# Minibinder design against the protease Prp

The target was the ribosomal-processing cysteine protease Prp from Saccharibacillus.

Target sequence: MNSWDEDNPNPFVIRFYYNRKMTLCGFIAQGIIHSAPYGQDIVAAGVSTLVINTVHSLQELTKDKAEAAMTQNYTRCLLLDLQQRNRGSREAAVLLQSFEMGIYSIRNSYGEEHITIEQIQR

Starting binder: SKALKLAEILAEEVTKFIKKAKDGDGKKEMKKVLKTIFQNIVAAGFSKEDAEKIVKIIEKNLSAFVEAFNSN

Modelled complex:
Amino acid sequence: MNSWDEDNPNPFVIRFYYNRKMTLCGFIAQGIIHSAPYGQDIVAAGVSTLVINTVHSLQELTKDKAEAAMTQNYTRCLLLDLQQRNRGSREAAVLLQSFEMGIYSIRNSYGEEHITIEQIQR
Amino acid sequence: SKALKLAEILAEEVTKFIKKAKDGDGKKEMKKVLKTIFQNIVAAGFSKEDAEKIVKIIEKNLSAFVEAFNSN
């Protein structure tokens, strides 16, 4: 019998998805960085800004169909045509690449203990 | 939390900038949005040093987009 007891809260995790052509086609962002004693609120603000902006900009400024879900501690955004058929707009590619750059920049500026990054090809 | 409220404000401002930059005057609009982002971060109670770091990261992202739309 398995338990869901996890004593340790998860760090902020960002999973970047690449298609078989190695083109970035989406991401999943999980977790809220705690307002814990480490003073990590600015990392949460920076990451959340990039996440929210990227999803909204894809929806409002590109013709790409995004499968998107967004809650307080979970965001998924995947461009299915880009993932499955490598067909996507230039605007979507720029937005996703800018998001990837921004996430790495925050991690580099504040330290790897704040953001776990995973790269997934599917 | 104040971080989430700030993120919503900043994302809205960045989205408005991207829309305007697509229409051709991104350099002027970038200066305005970066100033607004800096002021909002400080007003939310974060240090100026943190505001500078975040503004630089956002600037790099926006510059890549502007260059992509202004390509030859």
């Amino acid at each position: 019998m398995n338990s869901w007891d996890e004593d340790n809260p998860n760090p902020f995790v960002i999973r970047f998805y690449y298609n078989r052509k190695m083109t970035l086609c989406g991401f999943i962002a999980q977790g809220i960085i705690h307002s814990a004693p480490y003073g990590q609120d600015i990392v949460a603000a920076g990451v959340s800004t990039l996440v929210i902006n990227t999803v909204h900009s894809l929806q409002e400024l590109t013709k790409d169909k995004a499968e998107a879900a967004m809650t307080q501690n979970y965001t998924r955004c995947l461009l299915l045509d880009l993932q499955q058929r490598n067909r996507g707009s230039r605007e979507a590619a720029v937005l996703l690449q800018s998001f990837e750059m921004g996430i790495y920049s925050i991690r580099n500026s504040y330290g790897e203990e704040h953001i776990t990054i995973e790269q997934i090809q599917r | 939390s104040k971080a989430l409220k700030l993120a919503e404000i900043l994302a809205e401002e960045v989205t408005k900038f991207i829309k305007k930059a697509k229409d051709g005057d991104g350099k002027k609009e970038m200066k305005k949005v970066l100033k607004t982002i800096f002021q909002n971060i400080v007003a939310a109670g974060f240090s100026k040093e943190d505001a500078e770091k975040i503004v630089k990261i956002i600037e790099k992202n926006l510059s890549a987009f502007v260059e992509a739309f202004n390509s030859n």

All structures and mutational effects described here were computed predictions, not experimental measurements.

## 1. Positions 7, 11 and 68

A7->L + A11->L + A68->Q ranked far lower than the starting design and yielded no reliable binding pose. In the binder's first helix, A7 had rested on target A45, S48 and T49, and A11 on target I52 and N53, while A68 in the third helix had met target R90 and V94. Larger side chains may have forced these surfaces apart, but no single mutation could be blamed.

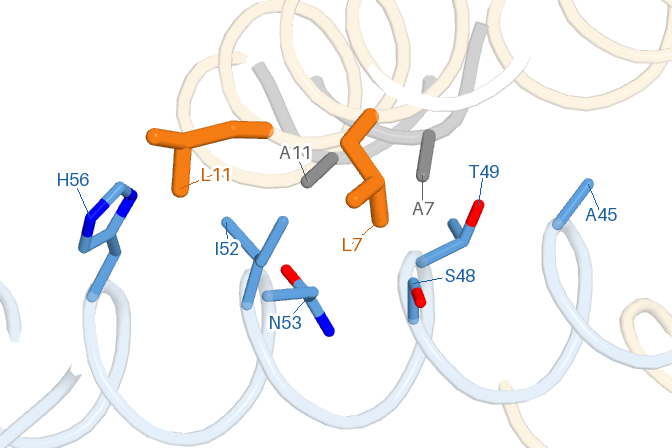
A7->L + A11->L laid onto the earlier pose near target A45, S48, T49, I52 and N53, with old side chains in gray, new ones in orange and target residues in blue. Dashes in these pictures mark polar contacts in a single prediction; the text follows the consensus of the predictions, so the two can differ.

## 2. Position 14

V14->F ranked about level with the starting design, which remained the current lead. The first-helix valine had packed against target N53, and the phenylalanine reached T49 as well. There appeared to be room for a ring, though covering these polar residues brought no benefit.

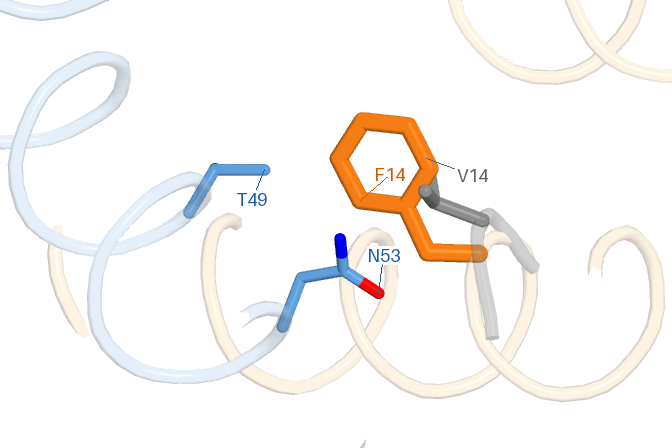
V14->F beside target T49 and N53.

## 3. Position 11

A11->H ranked lower than the current lead, and its placement on the target was uncertain. The alanine's methyl group had fitted against target I52 and N53. With only this residue changed, the result suggested a space too tight for an imidazole ring.

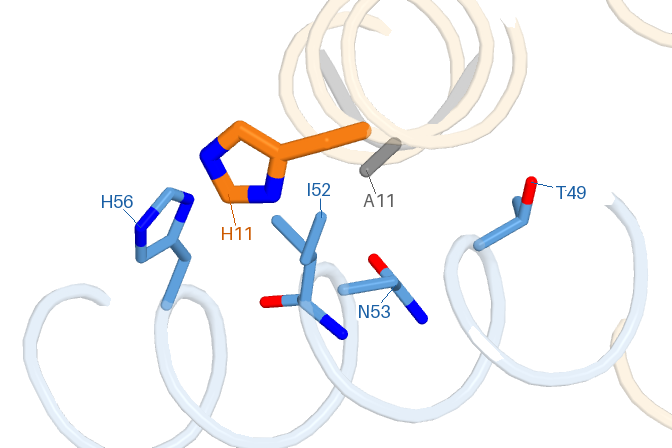
A11->H laid onto the earlier pose near target T49, I52, N53 and H56.

## 4. Position 15

T15->N ranked far higher and became the current lead. The first-helix threonine had formed a hydrogen bond with target N53, whereas the asparagine bonded to S57, one turn further along the target helix. An amide suits such polar surroundings, but the gain may also have come from removing threonine, whose β-branched side chain is awkward in a helix.

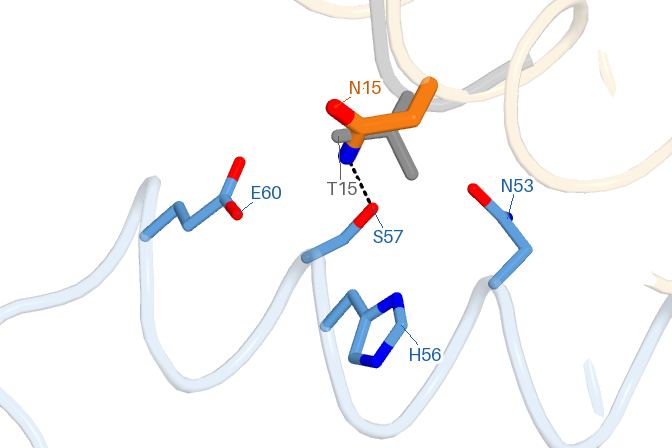
T15->N with target N53, H56, S57 and E60.

## 5. Positions 2, 50 and 53

K2->R + D50->N + K53->V left the ranking essentially unchanged and was not kept. Binder K2 had lacked a stable contact, but the arginine formed a salt bridge with target D41, and binder A3 gained contact with target A44. In the third helix, N50 preserved the aspartate's packing on target I42 and Y110 and its hydrogen bond to Y110, while V53 lay against Y110 as the lysine had. This patch seemed to tolerate the loss of both charges.

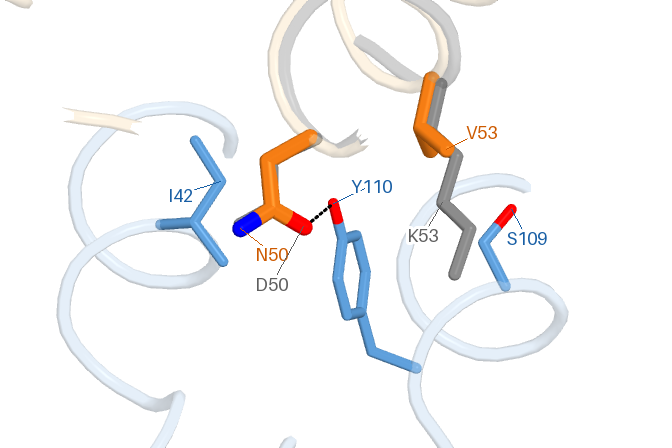
D50->N + K53->V near target I42, S109 and Y110.

## 6. Position 69

With F69->L, the design ranked lower than the current lead. Near the end of the binder's third helix, the phenylalanine had packed against target E91, whereas the leucine only grazed R90. An aromatic ring may fit this end of the helix better, although the lost contact need not have been the cause.

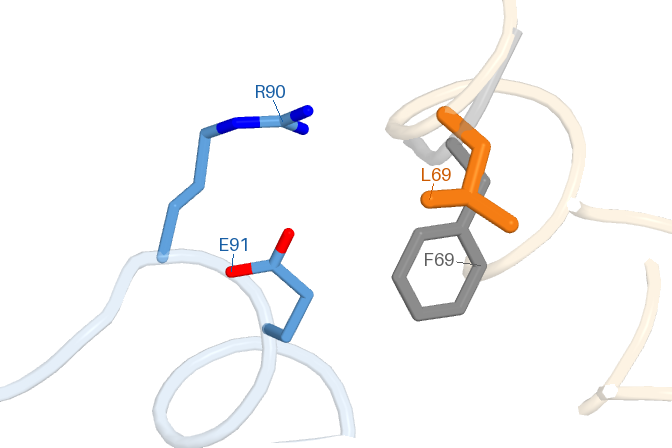
F69->L beside target R90 and E91.

## 7. Positions 6, 57 and 65

L6->S + I57->L + F65->Y ranked far lower, and no dependable pose emerged. Binder L6 had only brushed target A45, but in the third helix I57 had packed on target G102, S105 and I106, and F65 on V94 and L95. Serine could have weakened the first helix, leucine altered a close fit, or tyrosine put a hydroxyl against nonpolar residues. The variant did not distinguish these possibilities.

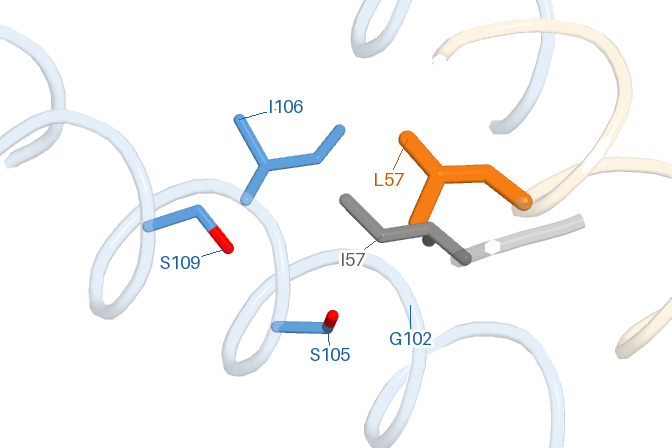
I57->L with target G102, S105, I106 and S109.

## 8. Position 11

A11->V ranked far below the current lead. The alanine had contacted target T49, I52 and N53, of which valine retained only I52. Further along the helix, binder N15 lost its hydrogen bond to target S57 and binder K19 its salt bridge to target E60, while binder N61 shifted its contacts. Even this modest enlargement appeared to unseat the helix, consistent with the histidine result.

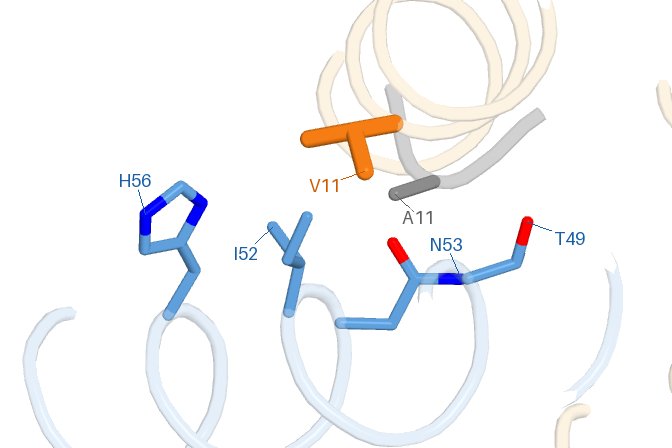
A11->V against target T49, I52, N53 and H56.

## 9. Position 61

N61->V ranked far higher and was carried forward with N15 as the current lead. The third-helix asparagine had packed against target S98 and hydrogen-bonded to its backbone, and valine kept the packing without the bond. Burying an amide costs its interactions with water, so a compact nonpolar group probably suited this site, near target L50, F99 and M101, better.

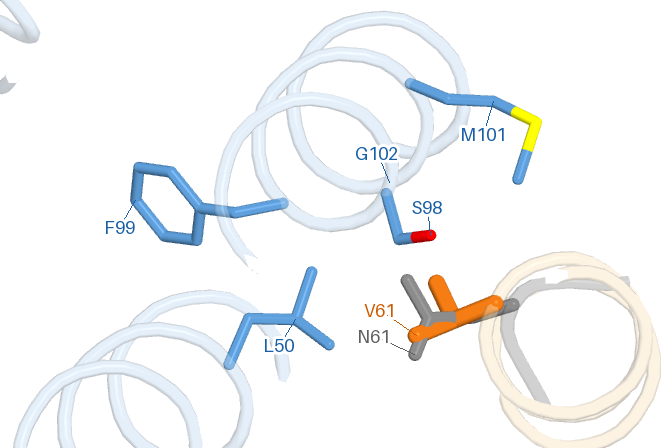
N61->V among target L50, S98, F99, M101 and G102.

## 10. Position 68

The variant A68->E ranked on a par with the current lead and was set aside. Glutamate kept the alanine's backbone hydrogen bond to target R90 and its packing on V94, and added a salt bridge to R90. Water competes for exposed charges, which may explain why the pairing brought no advantage.

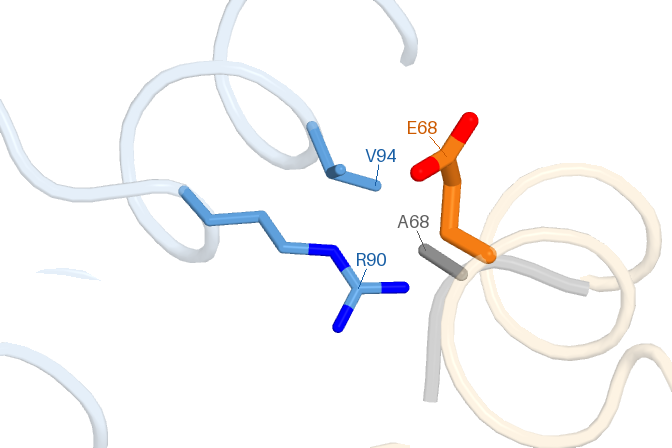
A68->E with target R90 and V94.

## 11. Position 15

N15->G made no appreciable difference to the ranking, so asparagine stayed. In the current lead it formed hydrogen bonds to target S57 and E60, whereas glycine made only marginal contact with N53. The salt bridge from binder K19 to target E60 also disappeared, as did the packing of binder F65 on target S98. These interactions therefore seemed dispensable, and the earlier gain more likely reflected the removal of threonine.

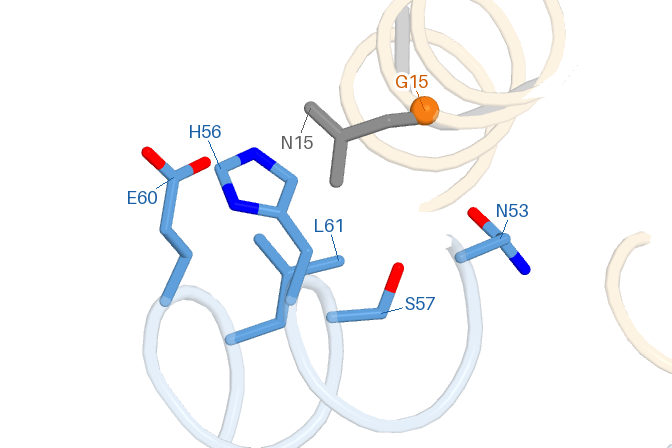
N15->G near target N53, H56, S57, E60 and L61.

## 12. Positions 18, 64 and 65

I18->L + A64->F + F65->V ranked higher, and all three mutations entered the current lead. In the third helix, A64 had scarcely reached target V94 and S98, but phenylalanine covered V94, Q97, S98 and M101. Its neighbor at 65 went from packing on target V94, L95 and S98 to V94 alone. In the first helix, L18 exchanged the isoleucine's packing on target L61 for light contacts with N53, S57, L61 and L95. Binder K22 and A3 also gained contact with target L61 and D41, respectively. Moving the ring onto a broad, partly nonpolar surface plausibly helped, but no mutation was tested alone.

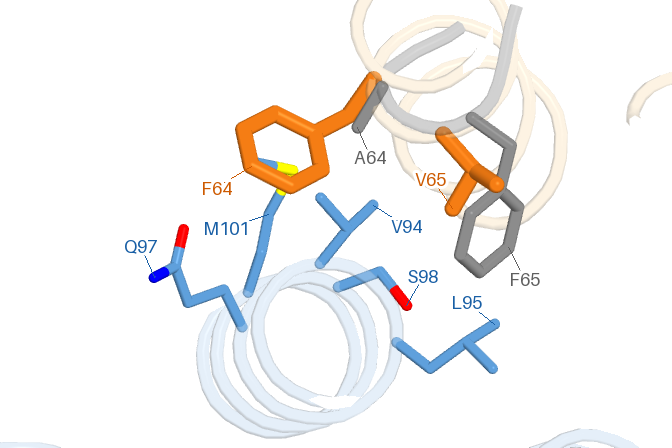
A64->F + F65->V against target V94, L95, Q97, S98 and M101.

## 13. Position 57

I57->H ranked about the same as the current lead and was not adopted. Histidine kept the isoleucine's packing on target S105 and I106, extended it to S109 and hydrogen-bonded to both serines. Binder I54 packed more widely, but binder D50 lost its bond to target Y110, and binder A3 and K60 lost contacts too. The serine-lined site accepted a polar ring, with gains and losses perhaps cancelling.

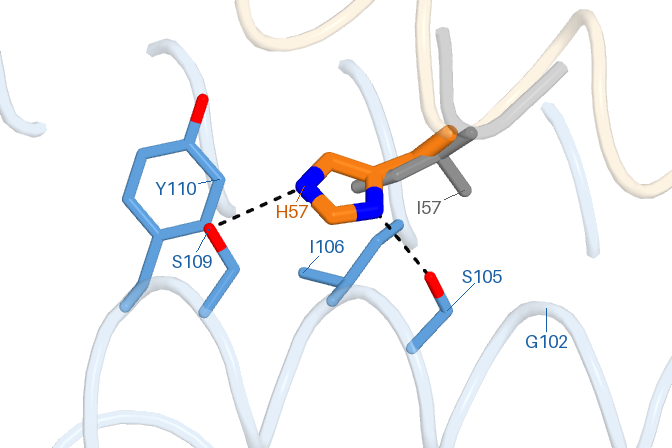
I57->H with target S105, I106, S109 and Y110.

## 14. Positions 46, 57 and 68

F46->I + I57->F + A68->F ranked far lower and could not be placed reliably on the target. F46, in a binder loop, had covered target D41 and I42, while binder I57 had met target S105 and I106, and binder A68 target R90 and V94. Losing the loop's ring or crowding the third helix could have been responsible. Since positions 57 and 68 had accepted histidine and glutamate, neither had a simple ban on substitution.

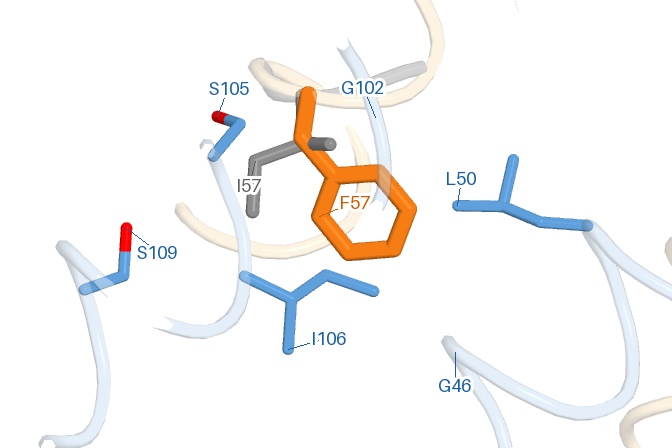
I57->F near target G102, S105, I106 and S109.

## 15. Position 18

For L18->M the ranking held steady, and leucine was retained. The flexible methionine replaced light contacts with target N53, S57, L61 and L95 by firmer packing on N53 and L95. Meanwhile, binder A7 lost contact with target T49, and binder K19 with target E60. Either nonpolar side chain appeared adequate.

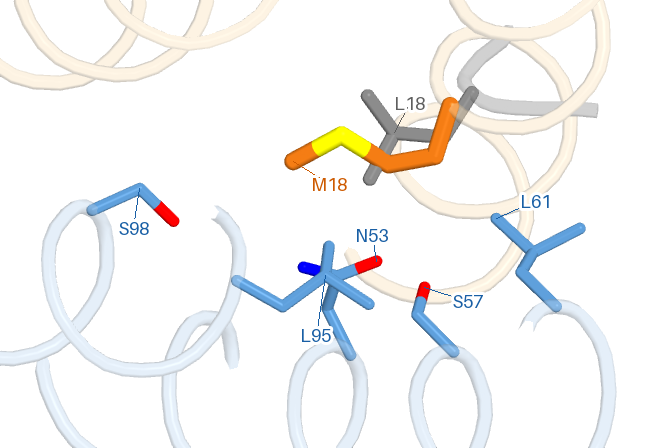
L18->M among target N53, S57, L61, L95 and S98.

## 16. Position 3

A3->L ranked alongside the current lead without displacing it. At the start of the first helix, alanine had packed on target D41, A44 and A45, and leucine exchanged D41 for the nonpolar I33. Binder A7, however, lost its contacts with target A45 and T49, which may have offset any benefit.

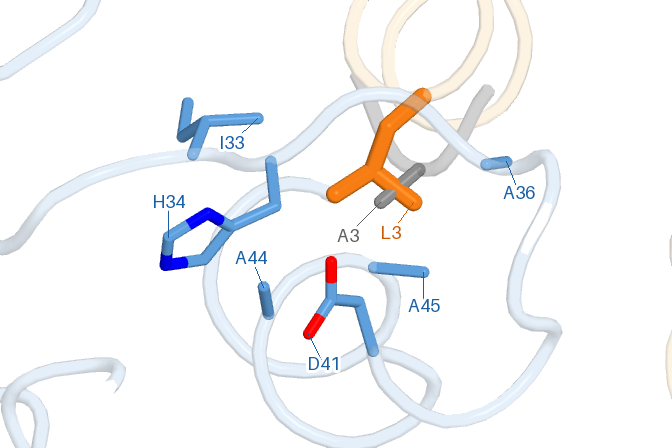
A3->L near target I33, D41, A44 and A45.

## 17. Position 69

F69->Y ranked no differently from the current lead, which kept its phenylalanine. That ring had packed on target E91 and V94, whereas tyrosine held no lasting target contact, and binder K19 lost its packing on target E60. Contacts alone thus did not explain why leucine had ranked lower here, and the aromatic ring may have mattered for another reason.

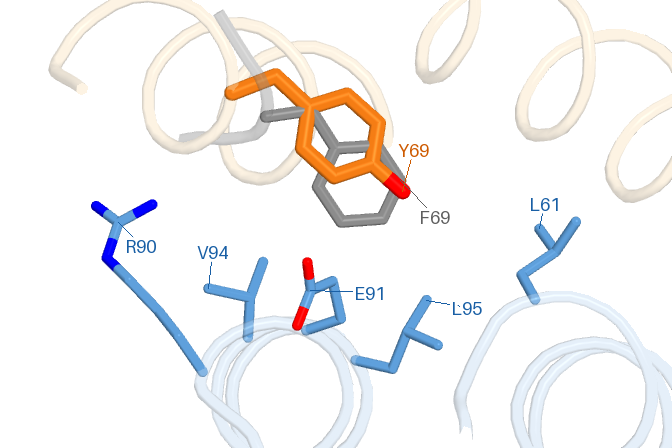
F69->Y near target R90, E91, V94 and L95.

## What the predictions favor

The best design carried T15->N + I18->L + N61->V + A64->F + F65->V. It ranked far higher than the starting design, with a confidently predicted interface.

Final binder: SKALKLAEILAEEVNKFLKKAKDGDGKKEMKKVLKTIFQNIVAAGFSKEDAEKIVKIIEKVLSFVVEAFNSN

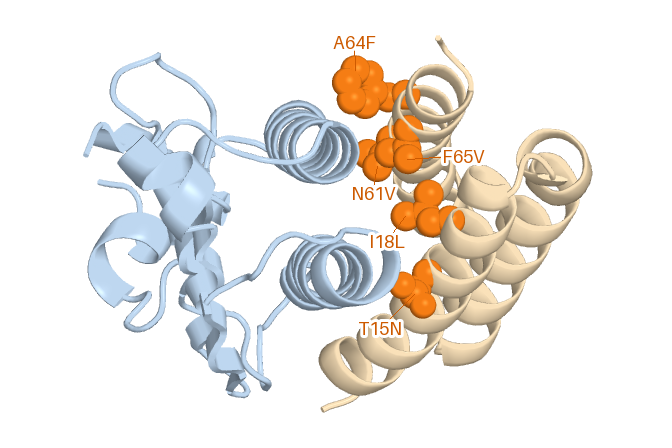
The final complex, with the target in pale blue, the binder in pale orange and side chains that differ from the start as orange spheres.

Along the binder's first helix, the predictions favor a close fit to target A45, S48, T49, I52 and N53. Binder A7 and A11 lay flat against this surface, and position 11 needs to stay small, since valine and histidine each ranked lower. Positions 3, 14 and 18 allowed other nonpolar residues. At position 15, avoiding threonine seemed more important than bonding to target S57 or E60.

Along the third helix, they favor nonpolar cover of target V94 to M101, with valine in place of asparagine at binder position 61. Binder F64 and V65 extended that cover, though they were supported only jointly with L18. Position 57 accepted isoleucine or histidine against target S105 and I106, and position 69 did better with an aromatic ring than with leucine. Binder F46, D50, K53 and I54 completed the interface around target I42 and Y110, but their individual importance was not established.

Variants that added salt bridges to target D41 or R90, or hydrogen bonds to S105 and S109, gave no predicted gain. The predictions instead favor snug packing, while avoiding bulk at binder position 11, a threonine at 15 and an amide at 61.